# Designing an antibody Fv against TraB

The target is the conjugal transfer protein TraB from Actinomycetes, possibly a single domain of it: MSSDLVPRPAAAAPAPADGDNRYKAVQNKLRRLGTAMDDATLELESLRRSMQANATRTENVARDIENAGLDGTFVEVTNLVSVALGGAAVQVRRLYDAAQETADLTHETTSTHSQLYGALDDIRSGRREKTPRPGFFNR

The starting binder is an antibody Fv: VH: QVQLVQSGAEVKKPGASVKVSCKASGYTFITYYMHWVRQAPGQGLEWMGRIMPYDGDTKYAPRLQDRVTMTRDTSTSTVYMELSSLRSEDTAVYYCARLNSTPRAYWGQGTTVTVSS VL: DVVMTQSPLSLPVTLGQPASISCKSSQSLLDYKYTNYLNWFQQRPGQSPRRLIYWGDERASGVPDRFSGSGSGTDFTLKISRVEAEDVGVYYCMQDLDDRLTFGQGTRLEIK

The predicted pose of the binder on its target:
Amino acid sequence: MSSDLVPRPAAAAPAPADGDNRYKAVQNKLRRLGTAMDDATLELESLRRSMQANATRTENVARDIENAGLDGTFVEVTNLVSVALGGAAVQVRRLYDAAQETADLTHETTSTHSQLYGALDDIRSGRREKTPRPGFFNR
Amino acid sequence: QVQLVQSGAEVKKPGASVKVSCKASGYTFITYYMHWVRQAPGQGLEWMGRIMPYDGDTKYAPRLQDRVTMTRDTSTSTVYMELSSLRSEDTAVYYCARLNSTPRAYWGQGTTVTVSS
Amino acid sequence: DVVMTQSPLSLPVTLGQPASISCKSSQSLLDYKYTNYLNWFQQRPGQSPRRLIYWGDERASGVPDRFSGSGSGTDFTLKISRVEAEDVGVYYCMQDLDDRLTFGQGTRLEIK
């Protein structure tokens, strides 16, 4: 169970280091998730390109079979394979669109966490400014 | 915040070349296709091509294929579009854009290129 | 290439009234019966375009619910339920079925 609790001053004098470590741990996990989604996006795009290329090659084979005067059943089956490969490429594209959206959301979350926690970290580690602390720490 | 910031306006003579830059920030530059779209005065949007920054793979609109080159510099997160053998018809605003099929699309501010004869 | 044809090209509308823009593609944008790769963009005077609709009928982030998309395959419609002054601009459909994007000619929306 991850804790949202605001670190307390008593244990918190040394706990500023603990709260700092927790902040960095969350930042690191978010960055790792973002990196993993970026890697997945690149792998999905590579797969999509490969499937599309294979669909094109299969289409060319079907044309070659037809031009050679071979049985039309072979042409039909080969075209069905080409269509299936093209369809698979499109499904992979939908997956990489989703991975890209997840990466966008992760980067926004990372930025929001930094803005929110950074302000609290400034208050905790130095002089308080004019605003009350938000009711959240960190608890 | 995703931002696409383009280089400034250019005035060129026919026959010259222009190279427009687009600096990306606020996201992982290499994982998204970058598109270039132009718009002549009073006209619609025309897709010019796109580049994948990870490997530099490009695809161009057939009408422009002989004259357009897109490159990138991953160390500066910048995409470049170069259009050669300029004509007066190339007078337009040139946009870079991230146009993935998601809820978000991002466009640069546009770069005006004027080709005066 | 996939040809995108919009109608009307000019659309004067009275404030508060609905508006409707049609877009037709030269080939189906419905991929595998699941996803229509059709987008709508709005370009206000002097600004870069912004996405309104993706996948034929999904509103983009921050787009008011008075904008809606409908249609499938080759025939698509953008509707604005009540036109506001800020809606003045040019509207484009765009297909992204494959790596090559194409735009419609644009529909200029003006207030009468």

Binder residues carry the label HC (heavy chain) or LC (light chain), and all others belong to the target. Numbering runs sequentially along each chain, without an antibody scheme.

The site is helical. One stretch presents Asp38, Thr41, the hydrophobic Leu42, and then Glu45, Arg48 and Arg49. The other runs from Gly87 and Val90, past Arg93 and Arg94, to Gln100 and its acidic neighbors Asp97, Glu101, Asp104 and Glu108. The HC covers most of the first stretch and the acidic end of the second, while the LC lies around Arg93 and reaches Arg48.

All structures and effects on binding are a prediction model's plausible guesses, not measurements. Each candidate is built on and compared with the parent sequence, the best design up to that point.

## 1. LC Y32R

In comparison to the parent sequence, the binder carrying LC Y32R shows a large predicted loss of affinity. LC Tyr32, in CDR-L1, rests against Gly87, where the lack of a side chain lets a flat ring approach the helix backbone. A flexible, charged arginine may suit that surface poorly, but the candidate cannot be placed reliably, so its contacts are unknown.

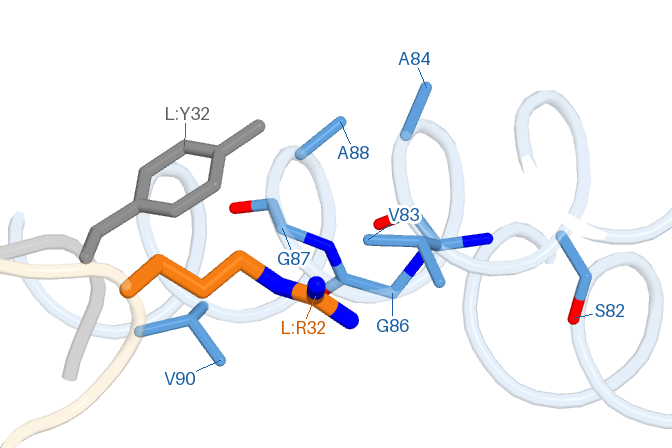
LC Y32R is laid onto the parent's pose near target Gly87 and Val90, with the old side chain gray, the new one orange and target residues blue. Throughout, dashed lines are the polar contacts of just the one model drawn; the text follows the consensus of the predictions, so the two can differ.

## 2. HC Y32L, Y33D, D57E and LC Y37W

The binder bearing HC Y32L, Y33D and D57E with LC Y37W is predicted to engage the target less tightly than the parent sequence does. In the parent's CDR-H1, HC Tyr32 hydrogen-bonds to Asp104 and the Gln100 backbone, and HC Tyr33 to Glu45 and Arg49. HC Asp57 pairs with Arg49, and LC Tyr37 lies against Arg93.

No dependable pose emerges for the candidate. Leucine's side chain cannot hydrogen-bond, and an aspartate near Glu45 risks repulsion, but neither is tested alone.

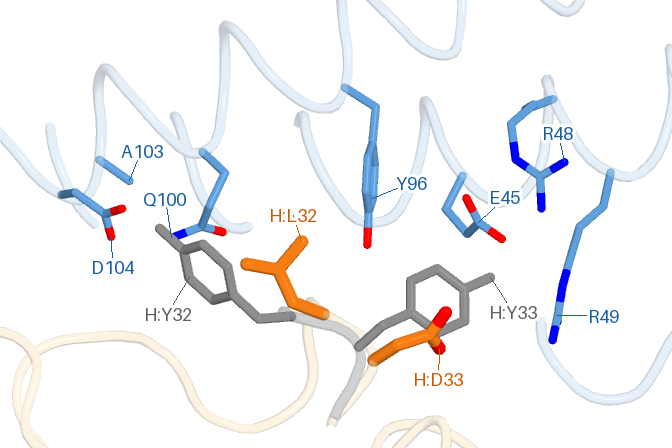
HC Y32L and Y33D are shown with target Glu45, Arg49, Gln100 and Asp104.

## 3. HC Y33A, P103Y and R104Y

The prediction suggests that HC Y33A, P103Y and R104Y, when placed in the parent sequence, are highly unfavorable to binding. In CDR-H3, HC Pro103 touches Glu101, and HC Arg104 forms salt bridges with Glu101 and Glu108. The candidate gives up that positive charge, the proline's rigidity and the HC Tyr33 ring at once. Any of these could matter, and the new binding geometry is too uncertain to interpret.

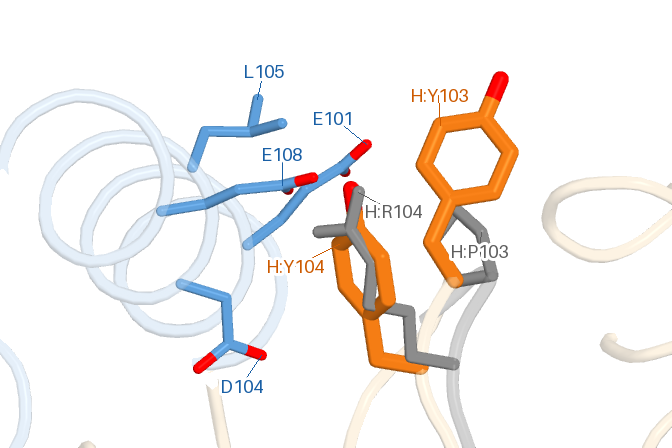
HC R104Y and P103Y are shown with target Glu101, Asp104 and Glu108.

## 4. HC Y32H, M52F and LC D96N

With HC Y32H, HC M52F and LC D96N, predicted binding improves over the parent sequence. In CDR-H2, HC Met52 only grazes Glu45 and Arg49, whereas phenylalanine packs against both and against Leu42. HC His32 stays against Gln100 without the tyrosine's hydrogen bonds. LC Asn96, in CDR-L3, keeps a backbone hydrogen bond to Arg93 but loses the salt bridge. Elsewhere, HC Ser101 gains a hydrogen bond to Asp97, and LC Tyr32 reaches Val90.

Fuller packing by the phenyl ring is a plausible cause, although the substitutions are not separated. All three are carried forward.

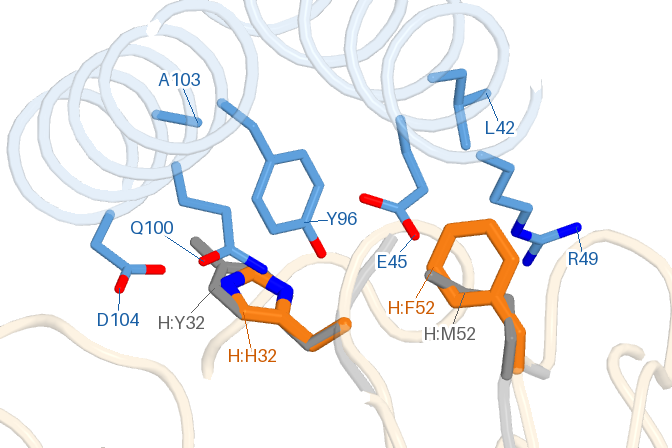
HC Y32H and M52F are shown with target Leu42, Glu45, Arg49 and Gln100.

## 5. HC L99D and LC Y37F, N96D

Setting HC L99D with LC Y37F and N96D against the parent sequence gives a near tie in predicted binding. LC Asp96 restores the Arg93 salt bridge, LC Phe37 touches Val90 as well as Arg93, and neighboring LC aromatics gain packing. HC position 99 makes no lasting contact either way. The hydrogen bond from HC Ser101 to Asp97 disappears, so gains and losses may cancel. The parent sequence stays.

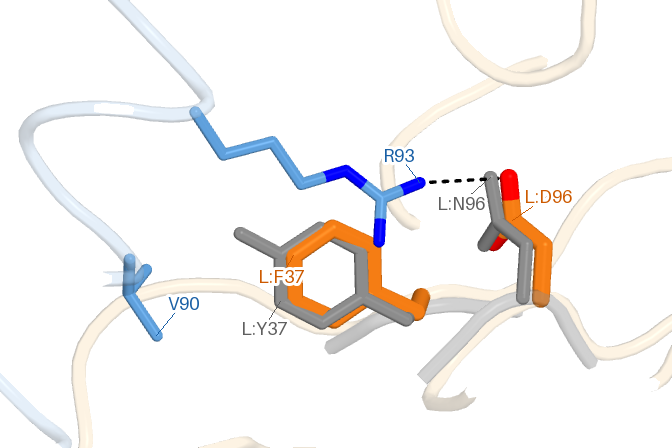
LC Y37F and N96D are shown with target Val90 and Arg93.

## 6. HC I30F, T102E and LC W55Y, D99W

With HC I30F and T102E and LC W55Y and D99W, the computed affinity stays about where it was. HC Phe30 makes fuller contact with Leu42, and LC Tyr55 meets Arg94 and hydrogen-bonds to Asp97. LC Trp99 trades the Arg48 salt bridge for packing against Arg48, Arg93 and Tyr96, while HC Glu102 loses the threonine's contact with Asp97. The added aromatic packing brings no net benefit in this combination, and the set is not kept.

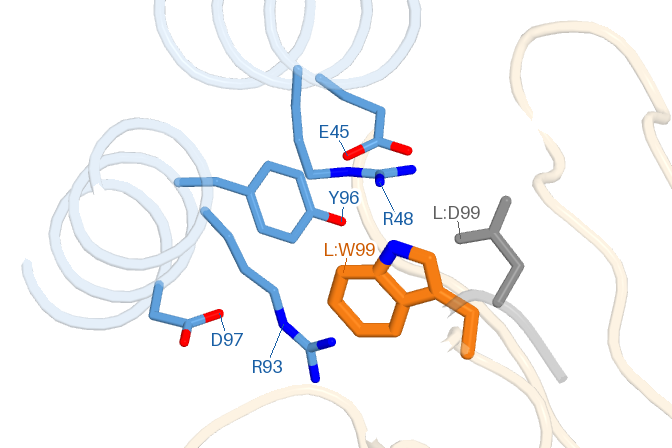
LC D99W is shown with target Arg48, Arg93 and Tyr96.

## 7. HC Y33W

In comparison to the parent sequence, the binder carrying HC Y33W shows a predicted gain in affinity. Like the tyrosine, tryptophan lies against Glu45 and hydrogen-bonds to it, but it packs against Arg49 where the hydroxyl made a hydrogen bond. The indole probably suits this spot because it combines a hydrogen-bond donor with a face broad enough to cover both long side chains.

HC His32 also gains a hydrogen bond to Asp104, while HC Arg50 comes near the like-charged Arg48. As the only substitution, HC Y33W takes the credit, and it joins the parent sequence.

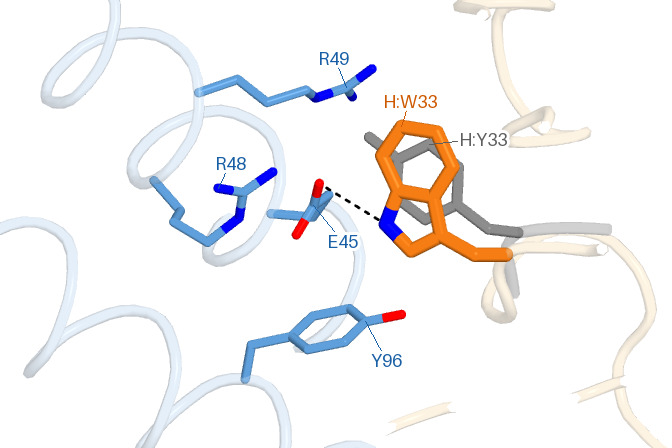
HC Y33W is shown with target Glu45, Arg48 and Arg49.

## 8. HC Y54H and LC K33E, G56A, D98Q

The binder bearing HC Y54H with LC K33E, G56A and D98Q is expected to engage the target more tightly than the parent sequence does. HC His54, in CDR-H2, touches Leu42 as the tyrosine did. The LC positions, one in each CDR, make no persistent target contact before or after, so contacts do not explain the gain. A longer-range attraction between LC Glu33 and the target's arginines is one possibility. All four substitutions are carried forward.

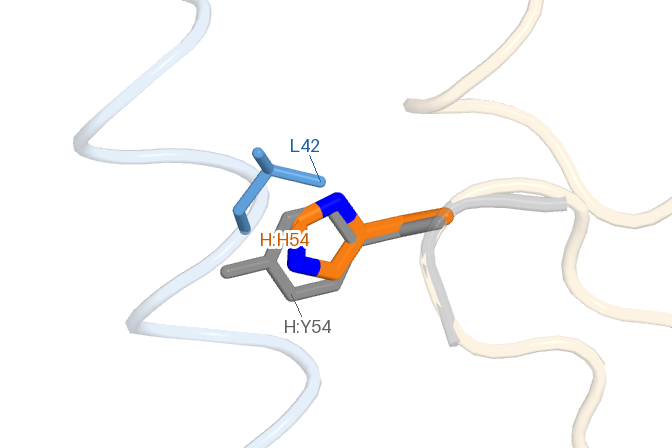
HC Y54H is shown with target Leu42.

## 9. HC H32Y, H54Y and LC E33K

The reversions HC H32Y, HC H54Y and LC E33K appear unfavorable to modelled binding. HC Tyr32 still hydrogen-bonds to Gln100 and Asp104, HC Tyr54 still meets Leu42, and LC Lys33 stays off the target. The losses lie elsewhere: HC Thr28 releases His107, and LC Tyr32 leaves Gly87. Since these are at opposite ends of that stretch, the Fv may sit a little differently.

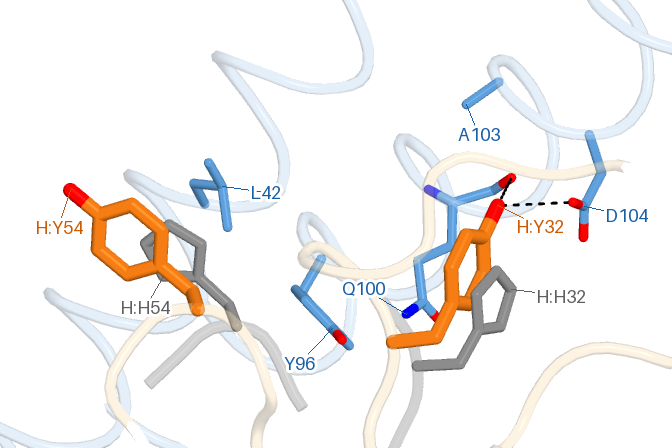
HC H32Y and H54Y are shown with target Leu42, Gln100 and Asp104.

## 10. HC T31V, D57L and LC Y32W, L97F

With HC T31V and D57L and LC Y32W and L97F, predicted binding deteriorates versus the parent sequence. HC Val31 and LC Phe97 preserve their predecessors' contacts. HC Leu57, however, touches Arg49 without a salt bridge, and LC Trp32 loses the tyrosine's hydrogen bond to the Gly87 backbone. CDR-H1 also loses contacts with Arg49, Asp104 and His107. Exchanging polar bonds for simple packing is a likely cost.

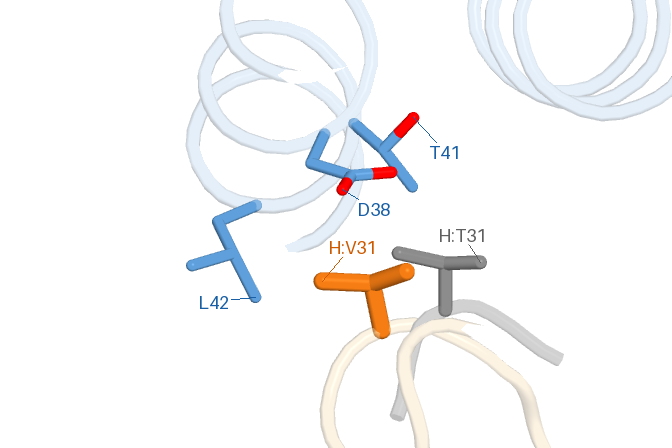
HC T31V is shown with target Asp38, Thr41 and Leu42.

## 11. HC H32Y, N100T and LC N96D

When HC H32Y, HC N100T and LC N96D are set against the parent sequence, the predicted advantage goes to the parent. In CDR-H3, HC Thr100 touches Gln100 but lacks the asparagine's hydrogen bond. HC Tyr32 bonds to Asp104 and the Gln100 backbone, and HC Thr28 again loses His107. New salt bridges, from LC Asp96 to Arg93 and from HC Arg104 to Asp104, apparently do not compensate.

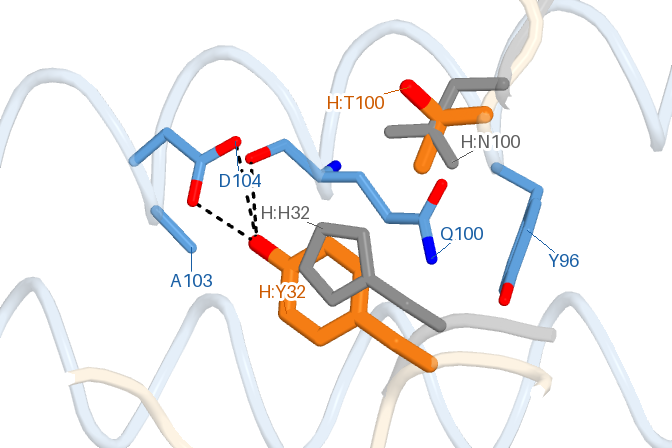
HC H32Y and N100T are shown with target Gln100 and Asp104.

## 12. HC N100T

With HC N100T alone, the predicted affinity remains roughly level. Threonine only brushes Gln100, so the asparagine's hydrogen bond seems dispensable. The loss in candidate 11 therefore points to HC H32Y, LC N96D or the combination. The parent sequence retains HC Asn100.

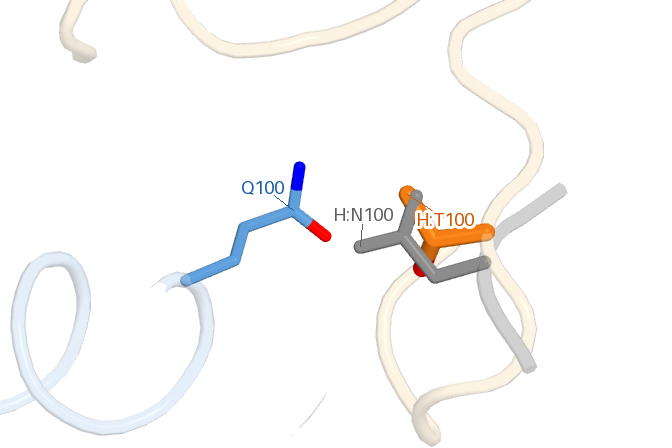
HC N100T is shown with target Gln100.

## 13. HC T28S, T31S, R104H and LC N96D

In comparison to the parent sequence, the binder carrying HC T28S, T31S and R104H with LC N96D shows a predicted loss of affinity. HC Ser28 loses the hydrogen bonds to Asp38 and His107. HC Ser31 bonds to the Asp38 backbone but gives up Leu42 and the main-chain bonds to Tyr96 and Gln100. Threonine's branched shape may help seat CDR-H1, since valine at HC position 31 kept those contacts. HC His104 also forfeits the Glu108 salt bridge, while LC Asp96 regains the one with Arg93.

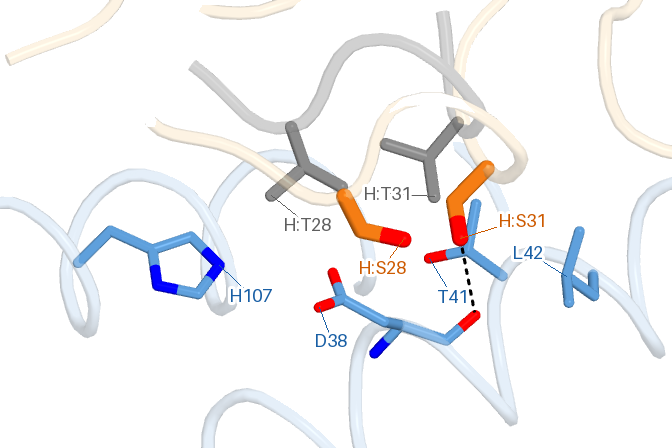
HC T31S and T28S are shown with target Asp38, Thr41, Leu42 and His107.

## 14. HC D55G, T102M and LC D31Y, E33Y

The binder bearing HC D55G and T102M with LC D31Y and E33Y is predicted to engage the target far less tightly than the parent sequence does. HC Gly55 removes a salt bridge to Arg49 and may loosen CDR-H2. HC Met102 adds packing against Asp97 and Glu101. LC Tyr31 touches Val90 as the aspartate did, LC Tyr33 finds no stable partner, and LC Tyr32 between them loses its hydrogen bond to Gly87. The missing salt bridge is a leading suspect, though it is not isolated.

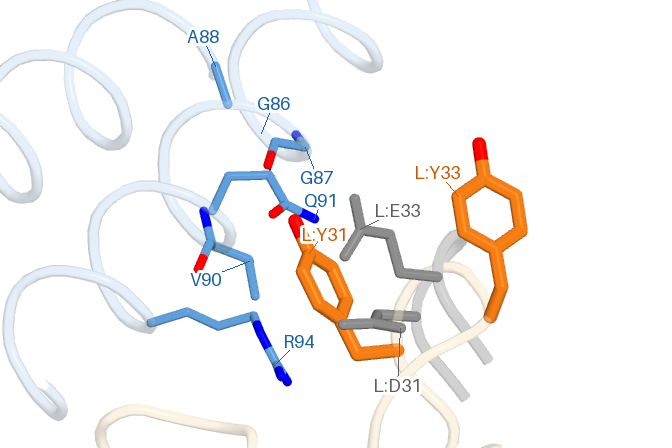
LC D31Y and E33Y are shown with target Gly87, Val90 and Arg94.

## 15. HC R104K

It seems that HC R104K, when placed in the parent sequence, is largely inconsequential for predicted binding. The arginine pairs with Glu108, whereas lysine holds no consistent contact. That salt bridge thus appears nonessential, although positive charge near this acidic patch may still help. The arginine is retained.

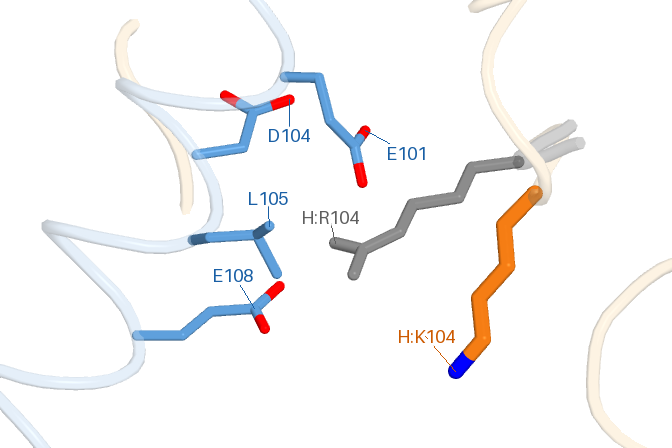
HC R104K is shown with target Glu101, Asp104 and Glu108.

## 16. HC T31N, H32L and LC N96Q, L97E

With HC T31N and H32L and LC N96Q and L97E, computed binding deteriorates sharply versus the parent sequence. HC Asn31 bonds to the Asp38 backbone but loses the packing against Asp38, Thr41 and Leu42. HC Leu32 lies against Tyr96 and Gln100, yet cannot reproduce histidine's hydrogen bonds to Gln100 and Asp104. Both LC residues keep their backbone bonds to Arg93, which makes CDR-H1 the likelier source of the loss.

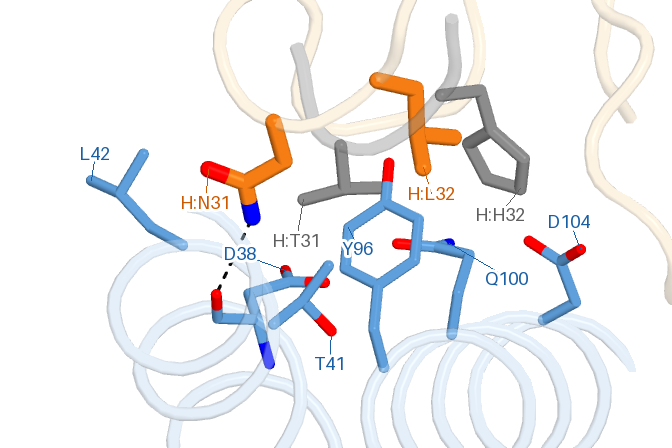
HC T31N and H32L are shown with target Asp38, Leu42, Gln100 and Asp104.

## 17. HC H32Y, W33Y, N100Q and LC N96D

When HC H32Y, W33Y and N100Q with LC N96D are weighed against the parent sequence, the parent has a large predicted advantage. HC Tyr33 exchanges packing against Arg49 for a hydrogen bond, undoing the substitution of candidate 7. HC Gln100 scarcely reaches target Gln100. HC Tyr32 and LC Asp96 make the same bonds as in candidate 11, and HC Thr28 once more loses His107. These costs probably accumulate.

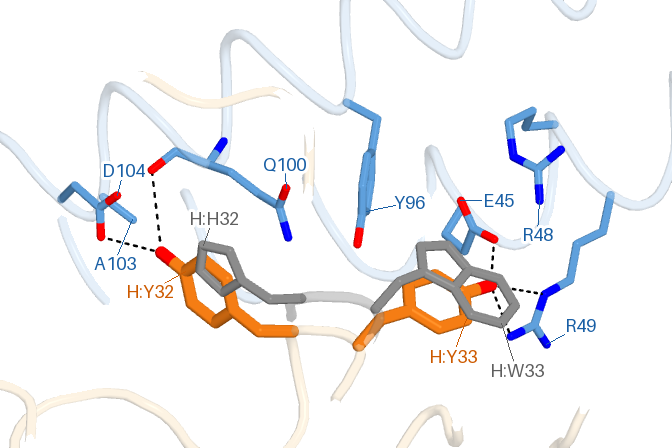
HC W33Y and H32Y are shown with target Glu45, Arg49, Gln100 and Asp104.

## The resulting design and the target's preferences

The best design is candidate 8: VH: QVQLVQSGAEVKKPGASVKVSCKASGYTFITHWMHWVRQAPGQGLEWMGRIFPHDGDTKYAPRLQDRVTMTRDTSTSTVYMELSSLRSEDTAVYYCARLNSTPRAYWGQGTTVTVSS VL: DVVMTQSPLSLPVTLGQPASISCKSSQSLLDYEYTNYLNWFQQRPGQSPRRLIYWADERASGVPDRFSGSGSGTDFTLKISRVEAEDVGVYYCMQNLQDRLTFGQGTRLEIK

It carries HC Y32H, Y33W, M52F and Y54H, together with LC K33E, G56A, D96N and D98Q. It is predicted to bind far better than the starting Fv, and its interface is modelled with confidence.

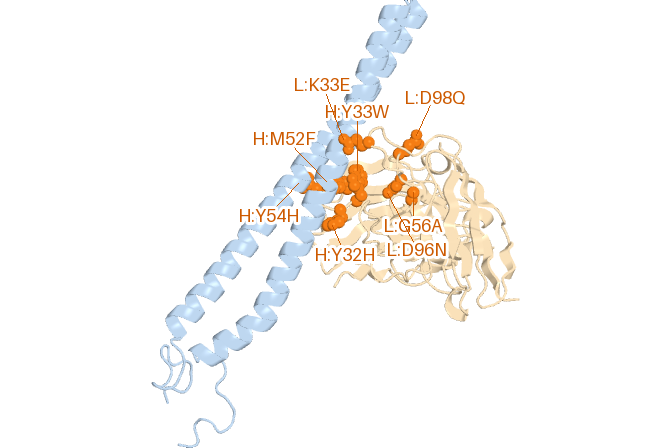
The final complex is shown with the target pale blue, the binder pale orange and the side chains that differ from the start as orange spheres.

The predictions favor broad aromatic rings over Leu42, Glu45 and Arg49. HC Trp33 has the clearest support, while HC Phe52 is supported only as part of a group. Beside them, the carboxylates of HC Asp55 and HC Asp57 pair with Arg49. The rest of CDR-H1 fares best with the small, branched HC Thr28 and HC Thr31 near Asp38, and with HC His32 bonding to Gln100 and Asp104, the latter also paired with HC Arg98. On the LC side, the favored arrangement has LC Tyr32 against Gly87 and the CDR-L3 backbone holding Arg93, with no evident need for an acid at LC position 96.

The predictions disfavor arginine at LC position 32. On the weaker evidence of grouped substitutions, they also disfavor removing the CDR-H2 aspartates, placing serine or asparagine at HC position 31, and placing leucine or tyrosine at HC position 32. The side-chain bonds of HC Asn100 and HC Arg104 can each be lost at little predicted cost, so a contact seen in a model needs testing before it is treated as essential.